The target presents a mixed surface: greasy and aromatic side chains sit beside a positive and a negative charge. A binder has to cover the grease without leaving either charge unanswered, and one helix pair must do both jobs.

The target is an AgmX/PglI C-terminal domain-containing protein from bacteria, and the binder is a 69-residue minibinder. Every structure and outcome below is computed, not measured, so real binding could turn out differently.

Target sequence: MNKLLLVVAFATSACAGGPKRDIRGEIGVKLASAQTPIQACFQNSLYTNRKLRGMYVMQMAVNADTGEFGEINLRRDEPQDPVLRFCVISVLAKLKLDKPPGKRVELESVPIKFDWSNP

Starting binder sequence: MTKEEKEYLANMAILKKIKEDMEKVYQEAKAEGGLSKRLDKYAKLNALYQEANEKLKKSIEKHPKTYKL

The predicted pose of the binder on its target:
Amino acid sequence: MNKLLLVVAFATSACAGGPKRDIRGEIGVKLASAQTPIQACFQNSLYTNRKLRGMYVMQMAVNADTGEFGEINLRRDEPQDPVLRFCVISVLAKLKLDKPPGKRVELESVPIKFDWSNP
Amino acid sequence: MTKEEKEYLANMAILKKIKEDMEKVYQEAKAEGGLSKRLDKYAKLNALYQEANEKLKKSIEKHPKTYKL
């Protein structure tokens, strides 16, 4: 009796109404769109600092009401180049979800690896 | 040392000094809980860096024998 109601509720909640915005997927798309300009940051910094190596681990948040990426900090900064750091932060700070997520989303550990295999 | 070599070294020293100032601003911001409070100062220093770096790039293009070509 009660189990039949639960089954019906799940079946009817189906599926179609699902929803569900994939907020983390949208964030992933925006971060992926940043790869090319972040690589450009690295190439420009190599011009004056040929010893660049290592990676960043970024910490940031997406604003609940605007969808803007912000609160950007580096948990790990292996290159220790302030111009590269500013460039990467600037690229990330311009990112914005197409629709606000409705709830603040924390990104505690976003690795950024630079492509050292450039010709 | 040629005039072009002296100019190159002077420009590199300017870029190095600006990077040192940017690093100080970053470390101060980090101690205060994040870069957001000092981003304007950091951005101003980066703009000075980019301006000086553009002068260096143009000097290299005018005198390619001096640098790498």
């Amino acid at each position: 009796m009660n189990k039949l109601l639960l089954v019906v509720a799940f079946a009817t909640s189906a599926c179609a109404g699902g929803p569900k915005r994939d907020i983390r997927g949208e964030i992933g798309v925006k971060l992926a769109s940043a790869q090319t300009p972040i690589q450009a940051c690295f190439q420009n910094s190599l011009y004056t600092n040929r010893k660049l190596r290592g990676m960043y681990v970024m910490q940031m948040a997406v604003n609940a009401d605007t969808g803007e990426f912000g609160e950007i900090n580096l948990r790990r900064d292996e290159p220790q180049d302030p111009v590269l750091r500013f460039c990467v932060i600037s690229v990330l700070a311009k990112l914005k979800l197409d629709k606000p997520p409705g709830k603040r989303v924390e990104l505690e550990s976003v690795p950024i690896k630079f492509d050292w295999s450039n010709p | 040392m040629t005039k072009e070599e002296k100019e190159y070294l002077a420009n590199m020293a300017i870029l190095k000094k600006i990077k040192e100032d940017m690093e100080k601003v970053y470390q101060e911001a980090k101690a205060e809980g994040g870069l957001s409070k000092r981003l304007d100062k950091y951005a101003k220093l980066n703009a000075l860096y980019q301006e000086a770096n553009e002068k260096l790039k143009k000097s290299i293009e005018k005198h390619p024998k001096t640098y790498k070509l």

On the target, P82, V83, F86 and I89 form the greasy patch, with Y47 and T48 nearby and D81 and R85 carrying the charges. In the starting binder, helix 1 brings K19 to the target's D81 and E23 to its R85, both as salt bridges, while M22 covers P82 and V83. Helix 2 lays L35, L39, Y42, Y49 and K57 along the rest. This design is the first reference; each mutant is compared with the reference of its moment.

What happens when Y42F, which removes a hydroxyl in mid-helix 2, is paired with N53L, further along that helix?

Result: The pair is predicted to be tolerated, level with the reference, which stays. Y42 hydrogen-bonds to the target's R85 and to the backbone of P82; F42 loses both bonds and keeps only F86. L53 gains contact with the target's Y47, where N53 only grazes T48. Perhaps the added greasy contact offsets the lost polar ones.

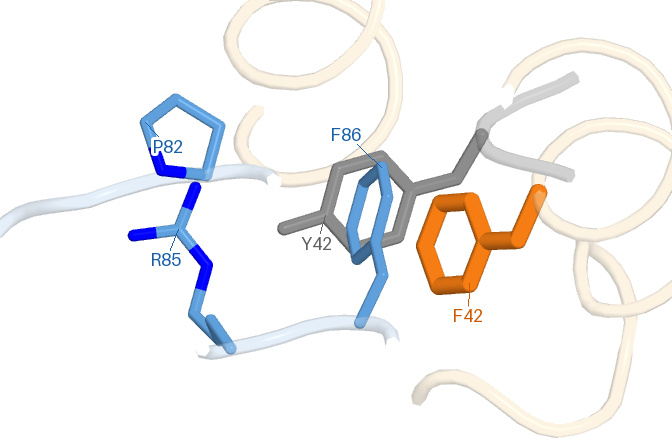
Close-up of Y42F, with the old side chain gray, the new one orange and the target's P82, R85 and F86 blue. Dashes in these pictures mark polar contacts in a single prediction; some don't hold up in repeat predictions, and the text doesn't count them.

What if position 42 becomes methionine instead, Y42M, alongside L35P at the start of helix 2?

Result: Computed binding goes up, and this mutant becomes the reference. M42 gives up the same hydrogen bonds but still covers the target's F86, and P35 still touches I89. Q50 also gains a hydrogen bond to the target's N44. A flexible, greasy side chain plausibly suits F86, though the two mutations are not separated.

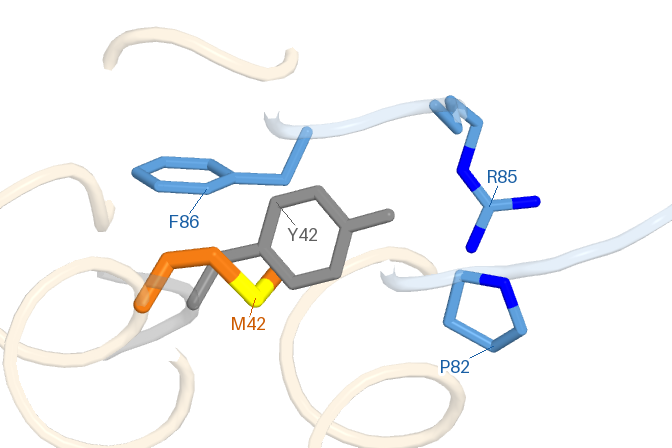
Close-up of Y42M with the target's P82, R85 and F86.

With M42 and P35 in place, how does M42F fare together with Q50H, one helix 2 residue facing the target's F86 and the other its N44?

Result: The mutant scores far below the reference, which stays. The model finds no placement it trusts, so no contacts can explain the drop. F42 is tolerated in the earlier mutant, so the phenylalanine alone cannot be blamed.

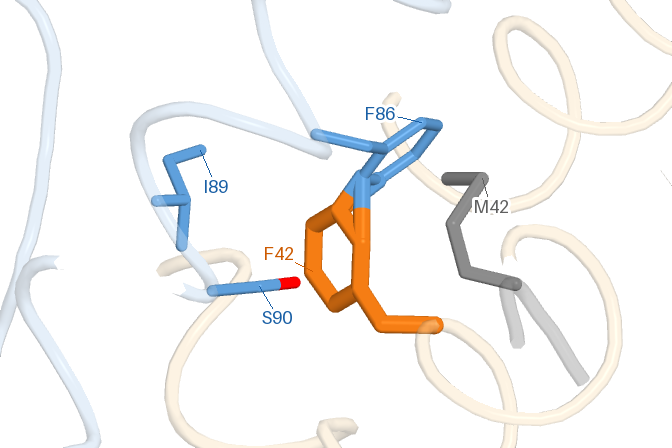
Close-up of M42F with the target's F86, I89 and S90.

What do P35L, M42F and K57Q do together, the last replacing a charged residue near the far end of helix 2?

Result: The trio is predicted to be severely damaging, and the reference is kept. K57 lies against the target's Y47 and hydrogen-bonds to N44 in the reference, but the mutant again has no reliable pose. Which mutation does the harm stays open.

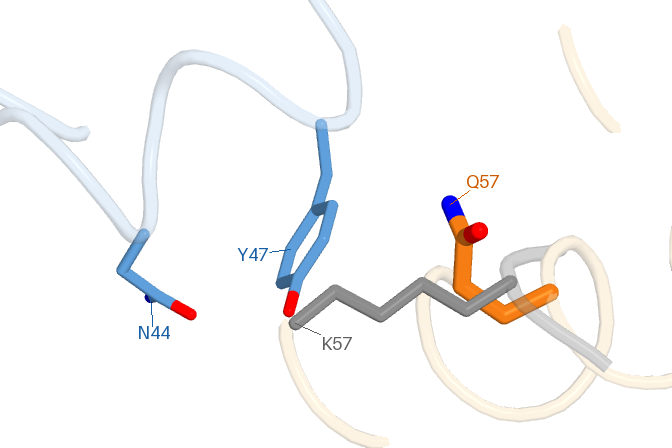
Close-up of K57Q with the target's N44 and Y47.

On helix 1, what follows from E23F and Y26F, which make both positions greasy?

Result: The modelled interface deteriorates greatly, so the reference stands. E23's salt bridge to the target's R85 disappears, and F23 touches Q80 and P82 instead. F26 keeps R85 and adds P82, F86 and I89. More contacts do not rescue the mutant; a likely reason is that phenylalanine cannot answer R85's charge.

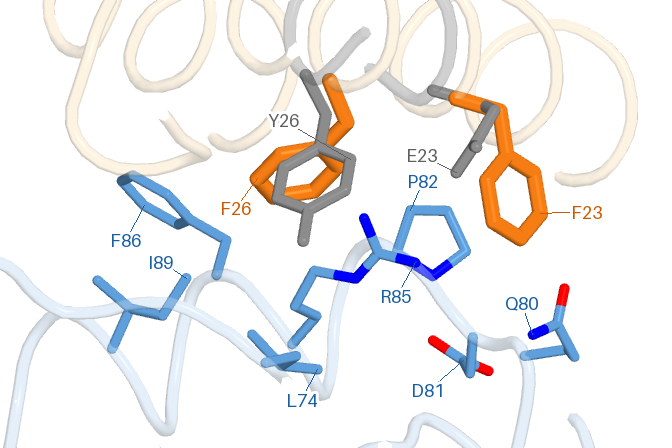
Close-up of Y26F and E23F with the target's L74, Q80, D81, P82, R85, F86 and I89.

Can helix 2 take N46W, a large ring near the target's F86, along with K57L near Y47?

Result: This pair is computed to be strongly unfavorable, and the reference does not change. N46 rests on the target's F86, and K57 on Y47 with a hydrogen bond to N44. No dependable pose replaces those contacts, so the cause cannot be read from them.

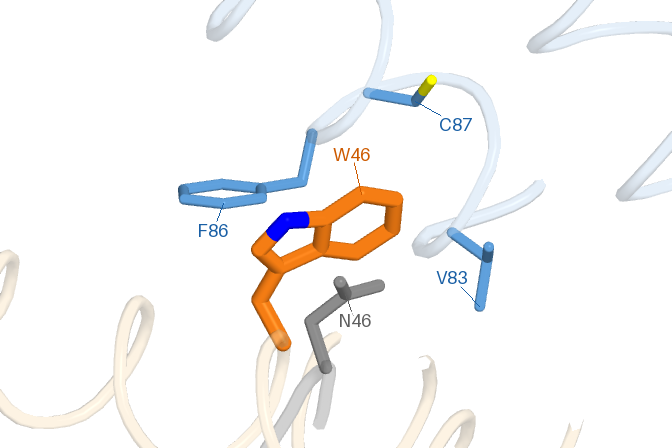
Close-up of N46W with the target's V83, F86 and C87.

What is the effect of N53F on helix 2, combined with K30M at the end of helix 1 and E61D late in helix 2?

Result: The mutant scores above the reference and replaces it. N53 only grazes the target's N44 and T48, whereas F53 sits firmly on both and on Y47. M30 and D61 make slight contacts with N73 and Y47. Q50 and K57 lose their hydrogen bonds to N44. The aromatic ring probably helps by filling space beside Y47, but the trio is tested only as a set.

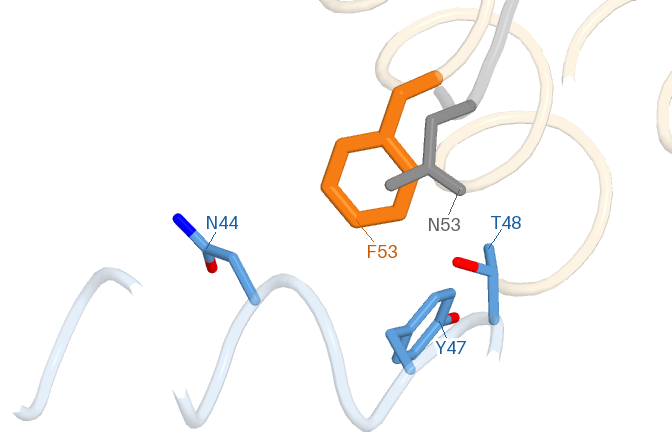
Close-up of N53F with the target's N44, Y47 and T48.

How does the design respond to K19M, on helix 1 opposite the target's D81, made with M42W?

Result: Computed binding goes down steeply, leaving the reference in place. K19 holds a salt bridge to the target's D81 and covers P82 and V83; M42 covers F86. The mutant yields no trustworthy pose. Methionine has no charge to offer D81, which may contribute, but W42 is a second suspect.

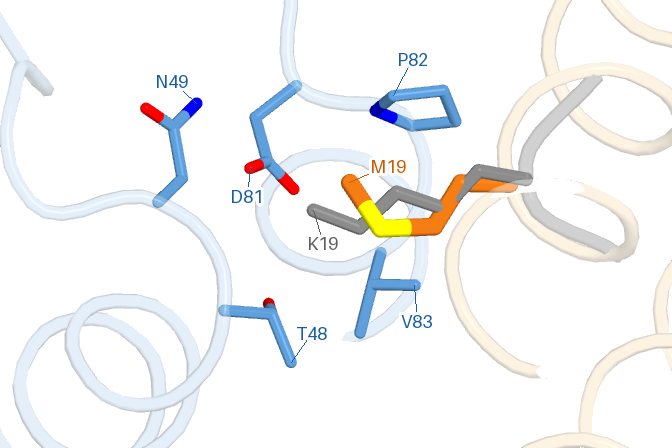
Close-up of K19M with the target's T48, N49, D81, P82 and V83.

What if two greasy residues change shape, M22V and M42I, while I60A trims a third near the end of helix 2?

Result: The mutant is predicted to be badly damaging, and the reference stays. V22 keeps M22's contacts with the target's P82, V83 and F86, and I42 even adds I89, but A60 only grazes Y47. The whole binder shifts, and the salt bridges from K19 to D81 and E23 to R85 are lost. Losing both charge pairs is a plausible reason for the fall.

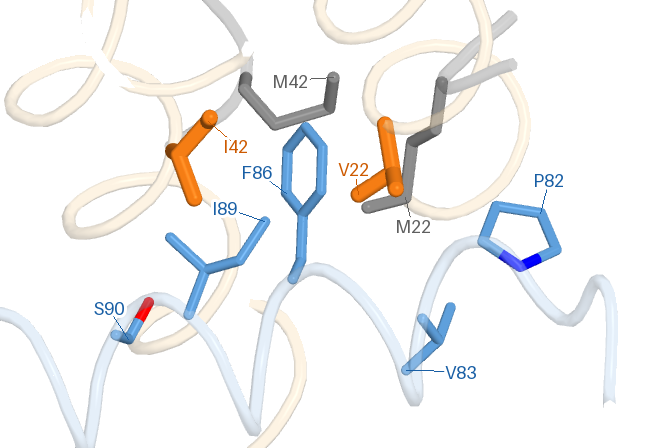
Close-up of M22V and M42I with the target's P82, V83, F86, I89 and S90.

On helix 2, what does Y49F do, accompanied by K16Q and S59T at positions with no lasting target contact?

Result: The modelled interface improves, and this mutant is the next reference. Y49 hydrogen-bonds to the target's T48 and covers V83; F49 drops the bond but rests on both residues. K19 gains a hydrogen bond to T48's backbone. The greasier ring may suit V83 better, though the other mutations could contribute.

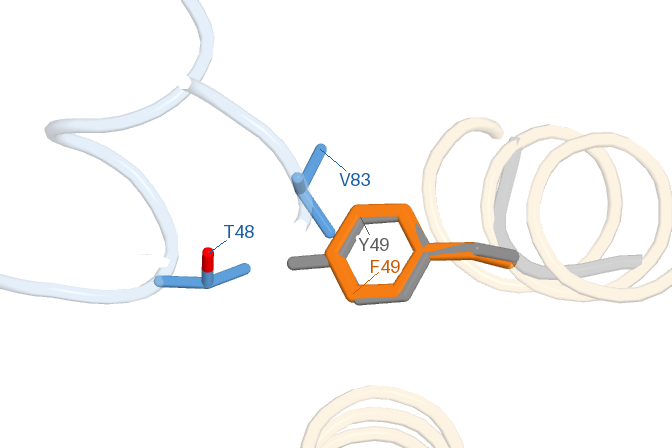
Close-up of Y49F with the target's T48 and V83.

How does helix 1 handle M22F, a ring over the target's P82 and V83, with M12V and Q16R?

Result: It scores far below the reference, which is retained. M22 touches the target's P82, V83 and F86, and M12 grazes T48, but the mutant has no credible pose. The contacts therefore give no reason, and the three mutations cannot be told apart.

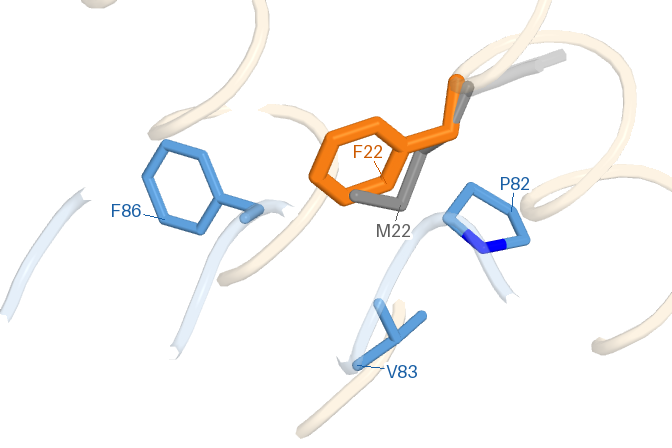
Close-up of M22F with the target's P82, V83 and F86.

Does helix 2 accept I60E, a charge beside the target's Y47, together with A43S near F86?

Result: The pair is computed to be highly unfavorable; the reference holds. E60 keeps contact with the target's Y47 and even gains a hydrogen bond to it. Elsewhere, K19 loses a hydrogen bond to T48, F53 leaves T48 and K57 leaves Y47. One possible reason is that a charged group fits poorly where isoleucine offers grease.

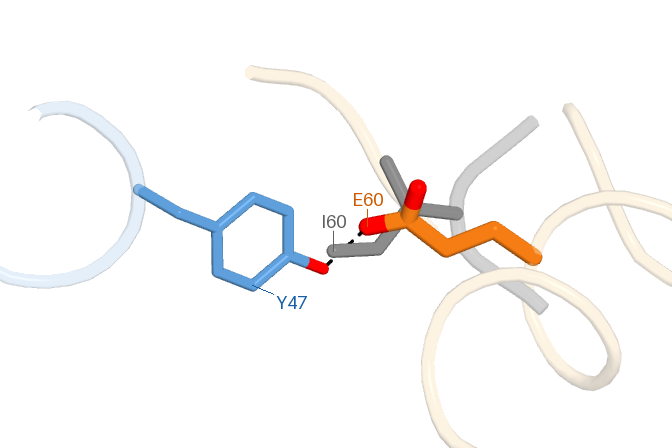
Close-up of I60E, the old binder laid onto the new pose, with the target's Y47.

What happens when two rings become leucines, Y26L on helix 1 and F53L on helix 2?

Result: Computed binding goes down, a clear but not extreme loss, and the reference remains. L26 still touches the target's R85. L53 keeps Y47 but loses N44 and T48, while M12 and L15 newly reach T48. The smaller, ringless leucine at 53 likely covers less, though Y26L may share the blame.

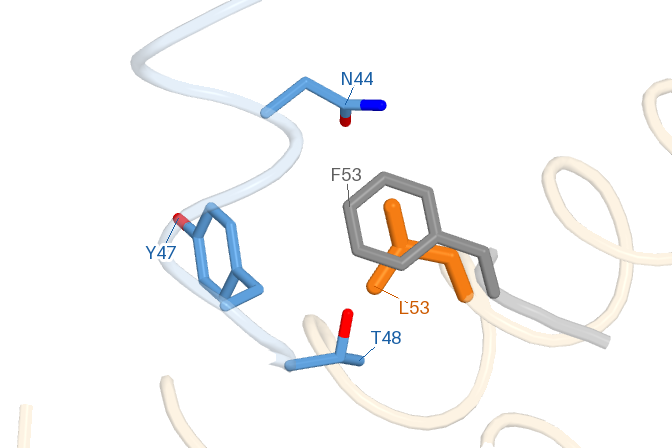
Close-up of F53L with the target's N44, Y47 and T48.

What if side chains are cut back at K57A on helix 2 and L69A in the tail, with Q16R added on helix 1?

Result: The modelled interface deteriorates sharply, so the reference is unchanged. K57 loses the target's Y47 and L69 loses R50, since alanine reaches neither. K19's hydrogen bond to T48's backbone and D61's to Y47 also vanish. Alanine's small size fits these losses, but the mutations are not isolated.

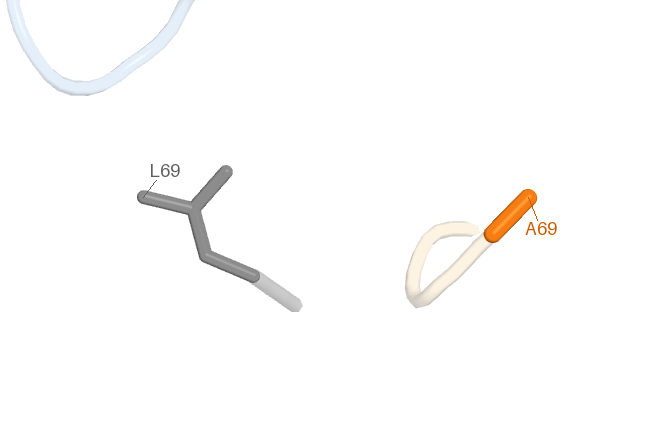
Close-up of L69A, the old binder laid onto the new pose, with no target residue close enough to be drawn.

Would a bigger ring at Y26W on helix 1 change matters, with G34L in the loop between the helices?

Result: The mutant is predicted to be heavily damaging, and the reference stays. W26 keeps the target's R85 and adds L74, F86 and I89, yet K19 loses its hydrogen bonds to T48 and P35 leaves I89. The bulky ring may crowd out other contacts; L34, which touches nothing on the target, could also matter.

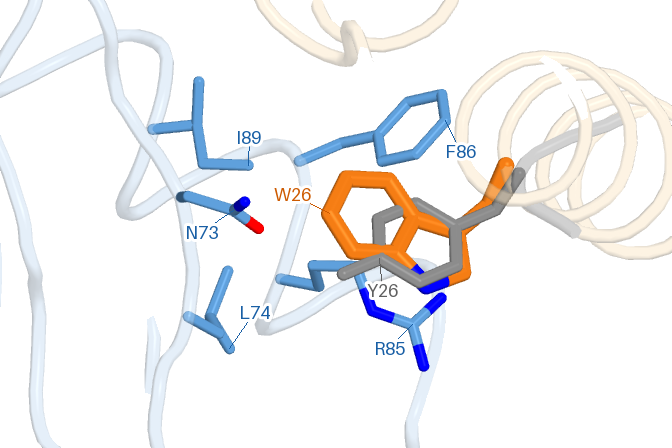
Close-up of Y26W with the target's N73, L74, R85, F86 and I89.

And M22I, over the greasy patch on helix 1, made with L69Q in the tail?

Result: The pair is predicted to be advantageous, and it becomes the reference. I22 keeps the target's P82 but gives up V83 and F86, and Q69 only grazes R50. M12 gains T48, while M30 and P35 gain N73. K19 loses its bond to T48's backbone, and F53 leaves N44. These mixed changes do not clearly explain the gain.

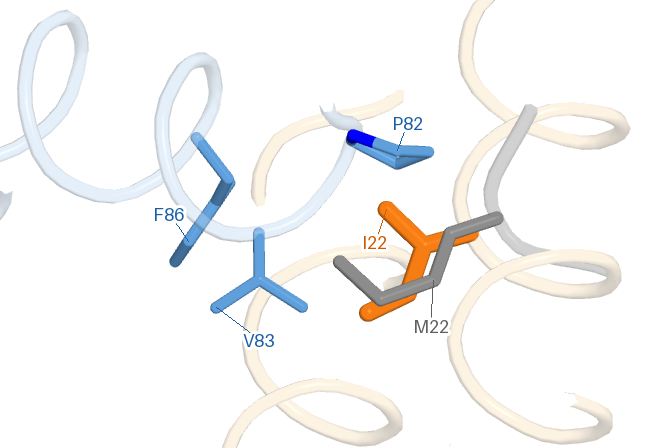
Close-up of M22I with the target's P82, V83 and F86.

This last mutant is the best overall, computed to bind far better than the starting design.

Final binder sequence: MTKEEKEYLANMAILQKIKEDIEKVYQEAMAEGGPSKRLDKMAKLNALFQEAFEKLKKTIDKHPKTYKQ

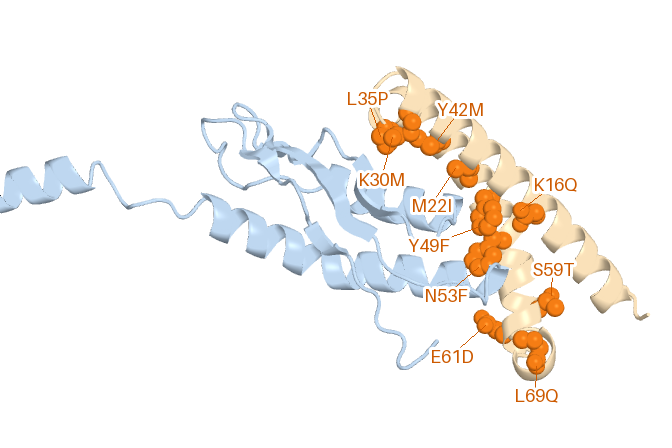
The whole final complex, target pale blue and binder pale orange, with the side chains that differ from the start as orange spheres.

What does this target want from a binder? The predictions favor keeping charge where charge is met: K19 for the target's D81 and E23 for its R85. Mutants lacking either pair fall far, though always with other changes present. Y26 also belongs beside R85, as mutants with F, L or W there all score lower.

Over the greasy patch, the predictions favor I22 on P82, with L39, M42, A43 and N46 around F86 and P35 by I89. At 42, methionine does best; phenylalanine's record is mixed, and tryptophan and isoleucine appear only in failing combinations. Near Y47 and T48, aromatic F53 and F49 look well suited, supported by K57 and I60. Replacing K57 with Q, L or A, or I60 with A or E, always accompanies a large loss.

What to avoid is trading a charge pair for more greasy contact, or assuming that a larger ring or a longer contact list means stronger predicted binding. Most mutations here are tested in company, so these preferences are leads rather than proofs.